# Designing a minibinder for a MIP18 family-like protein

The target is a MIP18 family-like domain-containing protein from the Patescibacteria group, possibly a single domain of it.

Target sequence: MIMVTRAQIENVLKEIPDPEIGVSLWDLGLIYNIGIDKKGNVEILMTLTTVGCPLFEQIADPIRQEVGKLKGVNKVDIALTFEPPWTVDRMSQTAKAQLGFS

Starting binder, 66 residues: SNEAEIEYFFKTFLDLIRELRRRGGRNGEGFTEREIREMIEELERINPRMARIFRNIFRRVMRRRR

Backbone model:
């Protein structure tokens, strides 16, 4: 039985860049939660840096594609939330350095 | 504080870049472009490194709008 792990999904998300910024979705702190069930259904709860961003589909499509390639993944559902609102504090130290916050 | 001001610049920059891409083509882009340039110039005095990073992002976006 092949089961996808949270770590495998996290590693994929660390390689998918935000199309404008070029920093990964993971390092920007856009991923709020990852759920995996016994059948390999993956649910990703995520946000965007601002509420008015029309780019959700441009961000979600690569997630579905790349996470869906992992062995043990049956399907990938992506839910968008703005609660809690995203803040700069959610960014990794790496992202902050890449964007000049330090 | 500088942190709050820097967060404001980052969020404002992202909003303007995304607006610039949404507007694509001929109409309205001059105002948004000017706003981005002016914000980067102001940021240069406060955080030259971030200003350089924003300028690189801006140039990349402008090249893709053919």

The target's site lies largely on loops, including D18 to I21, T49 to P54, W86 and the tail at G100 to S102. The binder faces it mainly with helices 1 and 3. All structures and binding outcomes here are predictions, with no experimental measurements behind them.

Every substitution is in the binder, and each trial is compared with the running best.

## Trial 1: E35Q

Binder E35, in helix 2, has no steady target contact. What does removing its charge do?

Result: The substitution is predicted to stabilize the complex and is kept. Q35 also stays clear of the target. Binder I57 and V61 gain packing on target I21 and E20 while other contacts lapse, so any benefit is probably indirect.

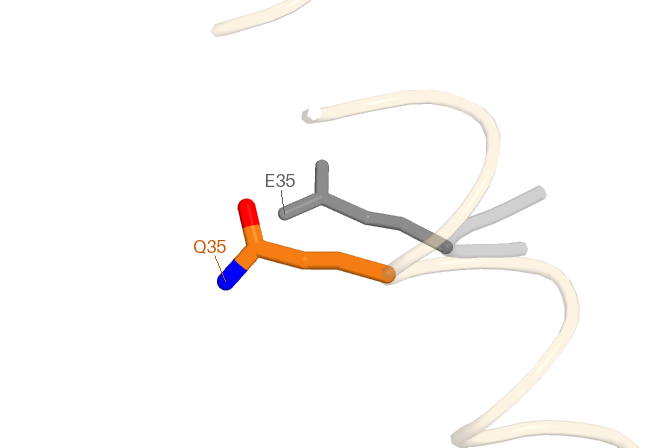
E35Q has no target residue near enough to draw; close-ups show old side chains gray, new ones orange and target residues blue. Only one of the repeated predictions is pictured each time, with dashes for its possible hydrogen bonds; the discussion ignores those that don't recur across predictions.

## Trial 2: I6E + I17R + I53S

In helix 1, I6 packs on target F101 and I17 grazes target E20; in helix 3, I53 rests on target L99. How do polar replacements fare?

Result: Together they are predicted to stabilize the complex greatly, and all carry forward. E6 keeps its packing and hydrogen-bonds to target S102. R17 forms a salt bridge with target E20 and a hydrogen bond to T49. S53 bonds to the target backbone at Q98 and L99. Pairing these polar groups plausibly helps, though no substitution can be credited alone.

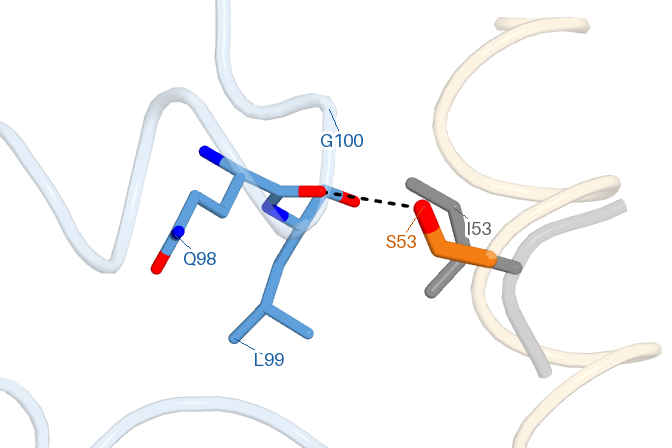
I53S beside target Q98, L99 and G100.

## Trial 3: E6D + L14F + R17W + R18K

Along helix 1, E6 bonds to target S102, L14 touches target W86, R17 pairs with target E20, and R18 lies against target T50. What happens when all four change?

Result: The set is predicted to destabilize the complex severely, leaving no reliable binding geometry. Aspartate may fall short of the tail, and tryptophan cannot supply arginine's charge.

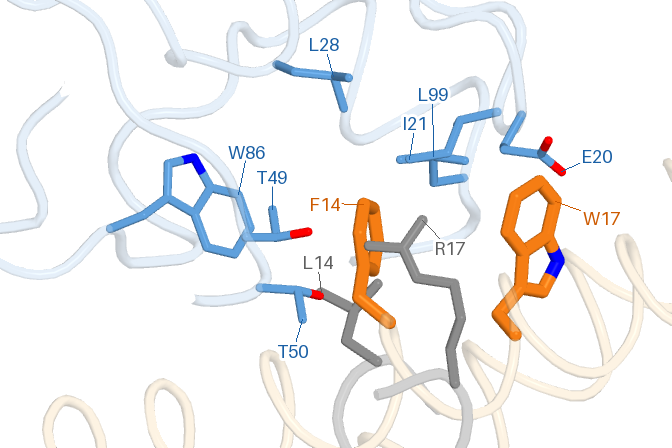
L14F and R17W near target E20, I21, T49 and W86.

## Trial 4: F10E + R60Y + R64K

F10, in helix 1, nestles among target W86, M91, L99 and F101. In helix 3, R60 bonds to the target backbone at E20 and I21, and R64 forms a salt bridge with E20. How does this trio do?

Result: Strong destabilization is predicted, and the binder cannot be placed with confidence. Burying a carboxylate among hydrophobic side chains is a likely cost, as is losing R60's bonds.

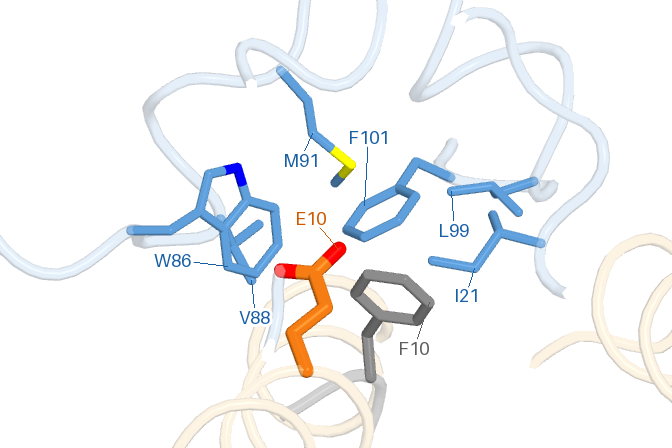
F10E, overlaid on the earlier pose, among target W86, M91, L99 and F101.

## Trial 5: E6S + F10Y + R18M + R60Y

E6 holds target S102, F10 fills the hydrophobic patch, R18 touches target T50, and R60 bonds to the target's E20 loop. What do uncharged replacements bring?

Result: These are predicted to destabilize the complex greatly, with no dependable docking. Tyrosine's hydroxyl may suit the patch poorly, but the changes at 6 and 60 could matter as much.

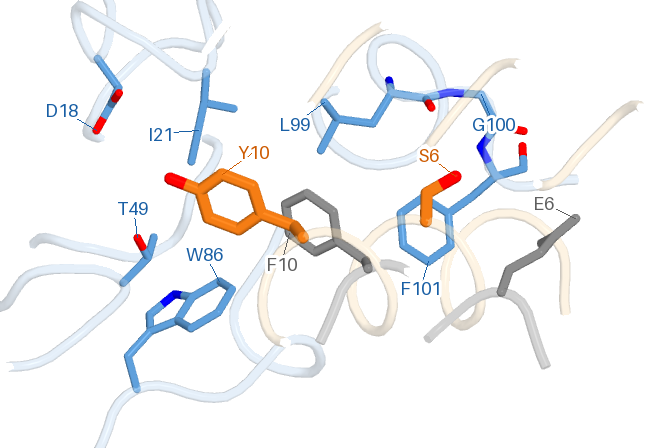
F10Y and E6S, overlaid on the earlier pose, near target W86, L99 and F101.

## Trial 6: V61T

V61, in helix 3, packs against target E20. What does swapping a methyl for a hydroxyl do?

Result: A large destabilization is predicted. T61 only brushes target E20, and binder R64 loses its salt bridge there, while R17 loses its bond to target T49. In this setting, the swap seems to unsettle neighbouring interactions.

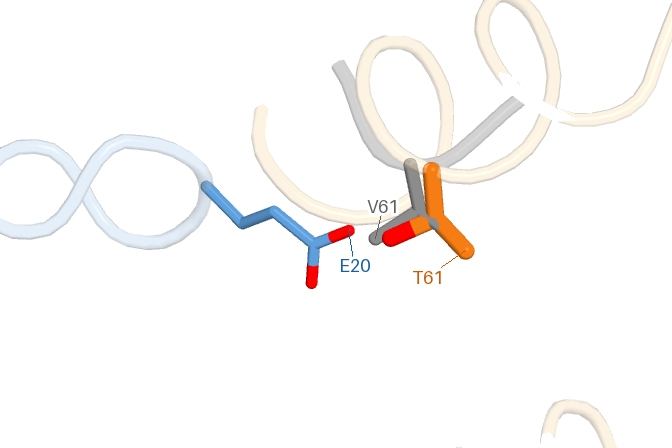
V61T beside target E20.

## Trial 7: N47D

N47, in the loop before helix 3, hydrogen-bonds to the backbone of target G100. Does amide versus acid matter?

Result: This one change is predicted to destabilize the complex sharply, and the binder's position becomes uncertain. Asparagine can donate a hydrogen bond and charged aspartate cannot, which may explain the loss.

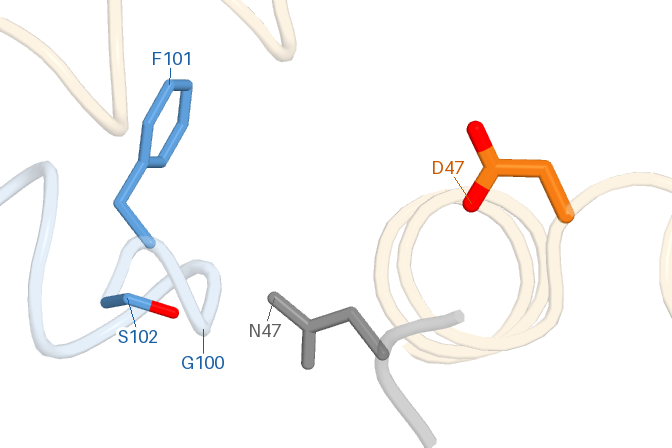
N47D, overlaid on the earlier pose, by target G100, F101 and S102.

## Trial 8: V61K

V61 sits against acidic target E20. How does a positive charge fare here?

Result: Lysine is predicted to destabilize the complex heavily. It forms no salt bridge and merely skims target P19, while binder R17 loses its bond to target T49. The position may call for a compact side chain.

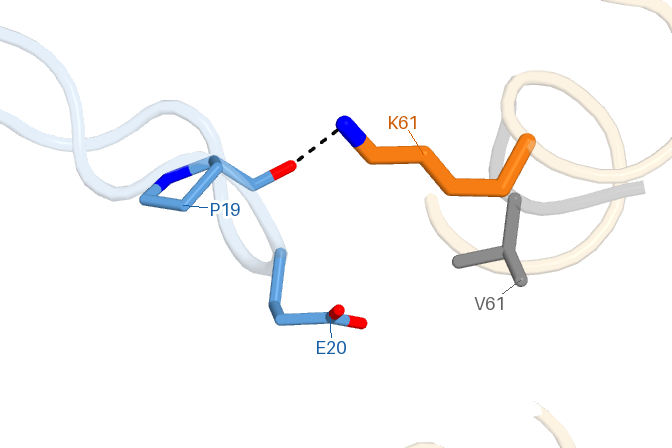
V61K near target P19 and E20, with the old binder overlaid on the new pose.

## Trial 9: E5M + R18A + R21H + V61T

In helix 1, E5 has no steady contact, R18 touches target T50, and R21 pairs with target E20 and packs on P54. V61 also meets target E20. What is the combined effect?

Result: The four are predicted to stabilize the complex and join the running best. H21 and T61 both hydrogen-bond to target E20, and H21 packs on target P54 and L55. A18 still touches target T50, while M5 makes no steady contact. Threonine was costly alone, so its effect appears to depend on its neighbours; perhaps the smaller H21 lets it reach the carboxylate.

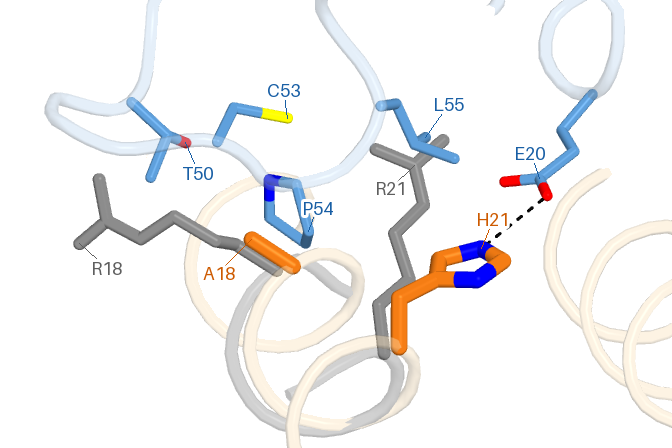
R21H and R18A near target E20, T50, P54 and L55, with the old binder overlaid on the new pose.

## Trial 10: S1D + R22A + M50W + R60E

Terminal S1 lacks a steady contact. R22, in helix 1, bonds to the target backbone at V51 and G52, and R60 does so at E20 and I21. M50, in helix 3, packs on target G100 and F101. How does the interface respond?

Result: The model predicts strong destabilization of the complex. W50 adds a bond to target G100, but A22 and E60 lose the arginines' backbone bonds, which probably outweighs it.

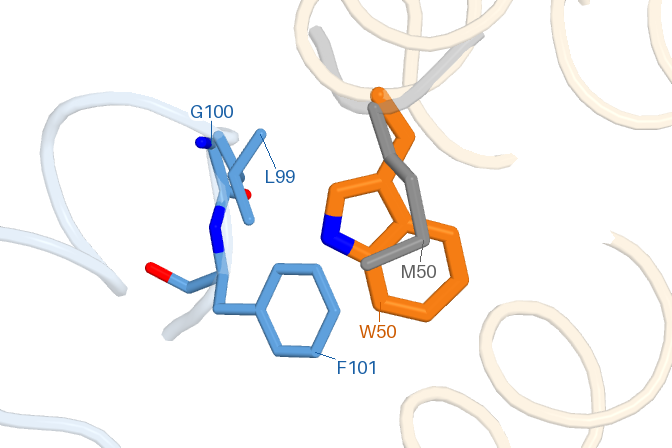
M50W against target L99, G100 and F101.

## Trial 11: E7A + R23K + F31R

E7, in helix 1, packs on target T87 and V88 and bonds to V88's backbone. R23 and F31 make no steady contact. What follows from changing them?

Result: Predicted stability is about the same, so the running best stays. A7 retains only the packing on target V88, suggesting that the hydrogen bond is dispensable. K23 and R31 remain off the interface.

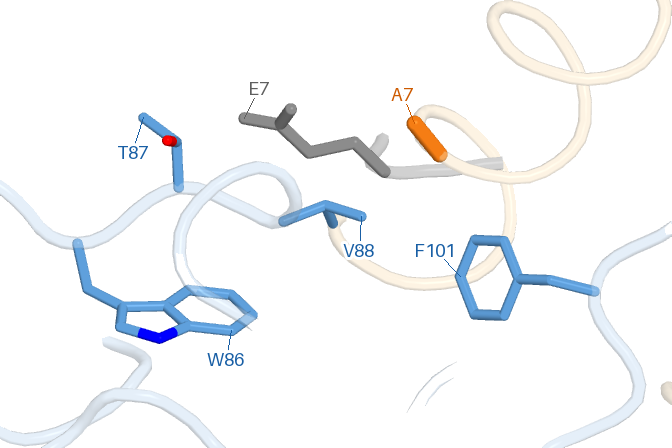
E7A near target W86, T87 and V88.

## Trial 12: N2Q

N2, in the binder's opening loop, has no steady partner. What does a longer amide do?

Result: The complex is predicted to be about as stable as before, and the substitution is dropped. Q2 just grazes target S102, probably too lightly to matter.

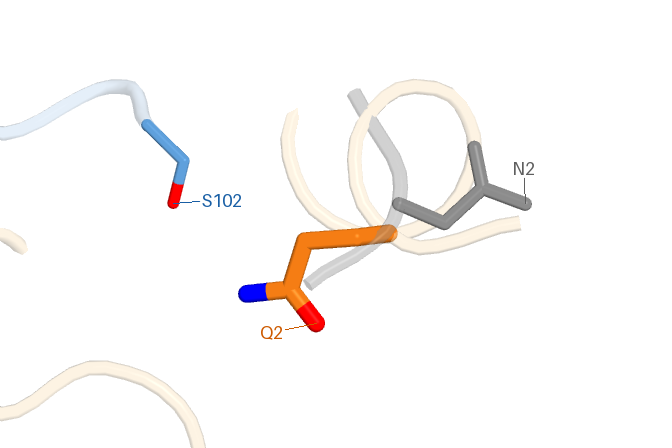
N2Q beside target S102.

## Trial 13: E3R + E7Q + A18L + H21F

In helix 1, E3 pairs with target K96 but lies near acidic D89. E7 bonds to target V88, A18 touches target T50, and H21 bonds to target E20. Where does this combination lead?

Result: It is predicted to destabilize the complex greatly. L18 adds packing on target C53, but R3, Q7 and F21 lose those pairings and bonds. Extra hydrophobic contact apparently does not compensate.

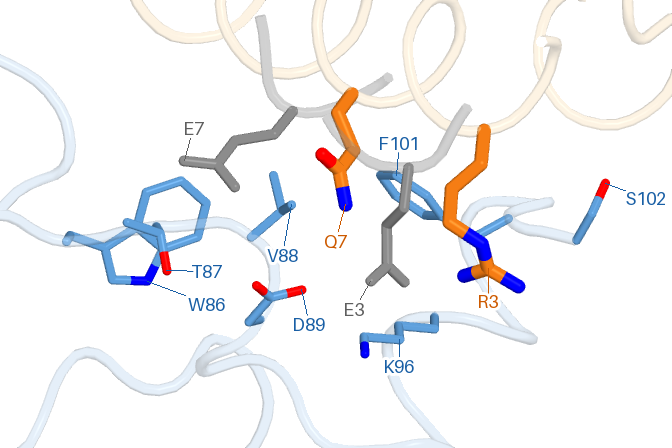
E7Q and E3R near target V88, D89, K96 and S102.

## Trial 14: E6R + F10N + K11P

E6 bonds to target S102, F10 occupies the hydrophobic patch, and K11 packs on target W86 and bonds to its backbone. How does this stretch of helix 1 take the changes?

Result: Severe destabilization is predicted, with no trustworthy pose. Asparagine likely underfills the patch, and proline may kink the helix.

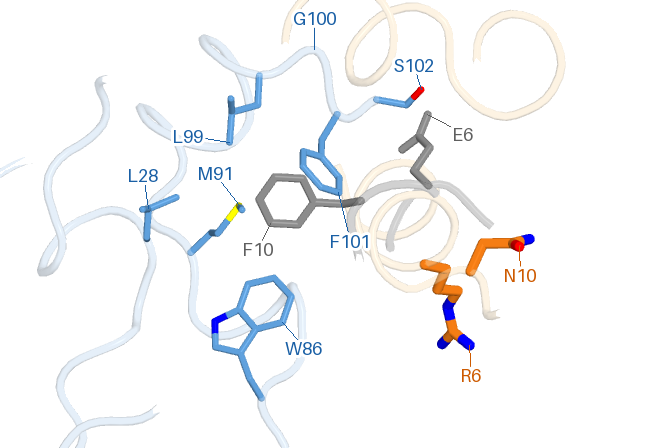
F10N and E6R, overlaid on the earlier pose, near target W86, L99, F101 and S102.

## Trial 15: E6Q + H21F + I57L + R64G

E6 bonds to target S102. H21, I57 and R64 all meet target E20, by hydrogen bond, packing and salt bridge respectively. What do these replacements do?

Result: They are predicted to destabilize the complex drastically, leaving the docking unresolved. Stripping two polar partners from target E20 is a plausible cause, and glycine may loosen helix 3.

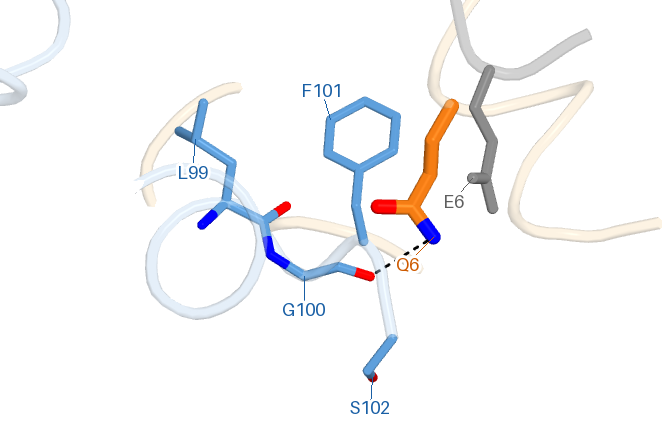
E6Q near target F101 and S102.

## Trial 16: H21F

H21 bonds to target E20 and packs on P54 and L55. What does phenylalanine do by itself?

Result: It is predicted to destabilize the complex, though less than the sets containing it. F21 packs on target C53 and P54 but leaves E20 and L55. Histidine's value probably lies in combining a ring with hydrogen bonding.

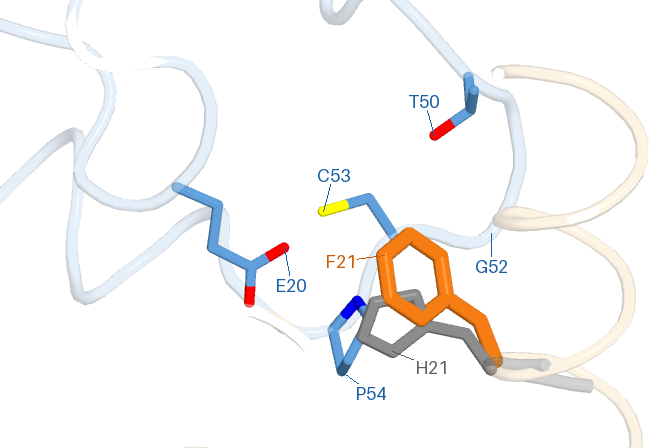
H21F near target E20, C53 and P54, with the old binder overlaid on the new pose.

## Trial 17: E3Y + E6A + R17V + R64E

E3 pairs with target K96 and E6 bonds to target S102. R17 forms salt bridges with target D18 and E20, and R64 with E20. What if all four charges change?

Result: A major destabilization is predicted. Y3 gains a bond to target D89, but A6 only packs on target F101, V17 loses contact, and E64 sits near like-charged target E20. Lost charge pairing likely contributes.

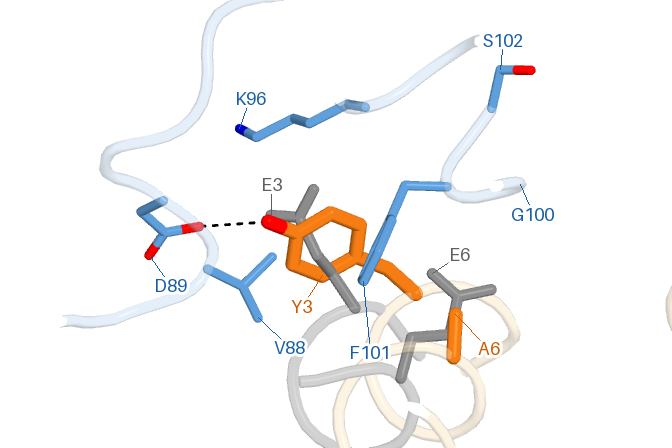
E3Y and E6A near target D89, K96, F101 and S102.

## Trial 18: S1L + L14R + T61D + R64Q

S1 has no steady contact, L14 packs on target I21 and T49, and T61 and R64 both engage target E20. How does this set fare?

Result: It is predicted to destabilize the complex greatly, and no convincing placement emerges. D61 may repel target E20 just as R64's charge disappears, while R14 could crowd a spot suited to leucine.

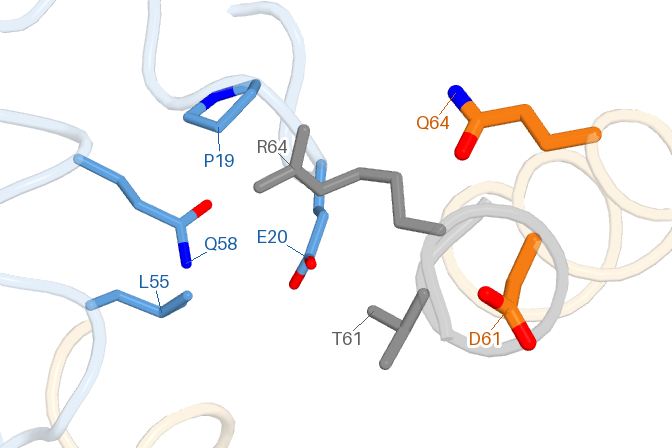
R64Q and T61D, overlaid on the earlier pose, near target P19, E20 and Q58.

## What this target wants from a binder

The overall best design comes from trial 9 and carries E5M + I6E + I17R + R18A + R21H + E35Q + I53S + V61T. Its modelled interface is confident, and it is predicted to form a far more stable complex than the starting binder.

Final sequence: SNEAMEEYFFKTFLDLRAELHRRGGRNGEGFTERQIREMIEELERINPRMARSFRNIFRRTMRRRR

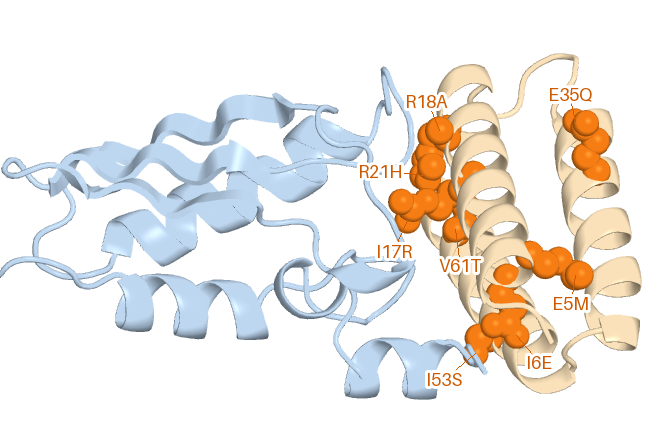
The final complex, with the target pale blue, the binder pale orange and side chains changed from the start as orange spheres.

The predictions favor surrounding target E20 with positive charges and hydrogen-bond donors: binder R17, H21, R60, T61 and R64. They favor hydrophobic packing from binder F10 on target W86, M91, L99 and F101, supported by binder L14, M50 and I57. Exposed target backbone suits polar partners, namely binder E6, R22, N47 and S53. Binder positions 2, 7, 23 and 31 appear more tolerant.

Single substitutions argue against aspartate at binder position 47, phenylalanine at 21 and lysine at 61, where even threonine depends on context. Grouped substitutions suggest, less firmly, avoiding acids near target E20, polar side chains at binder position 10, and helix breakers along the interface.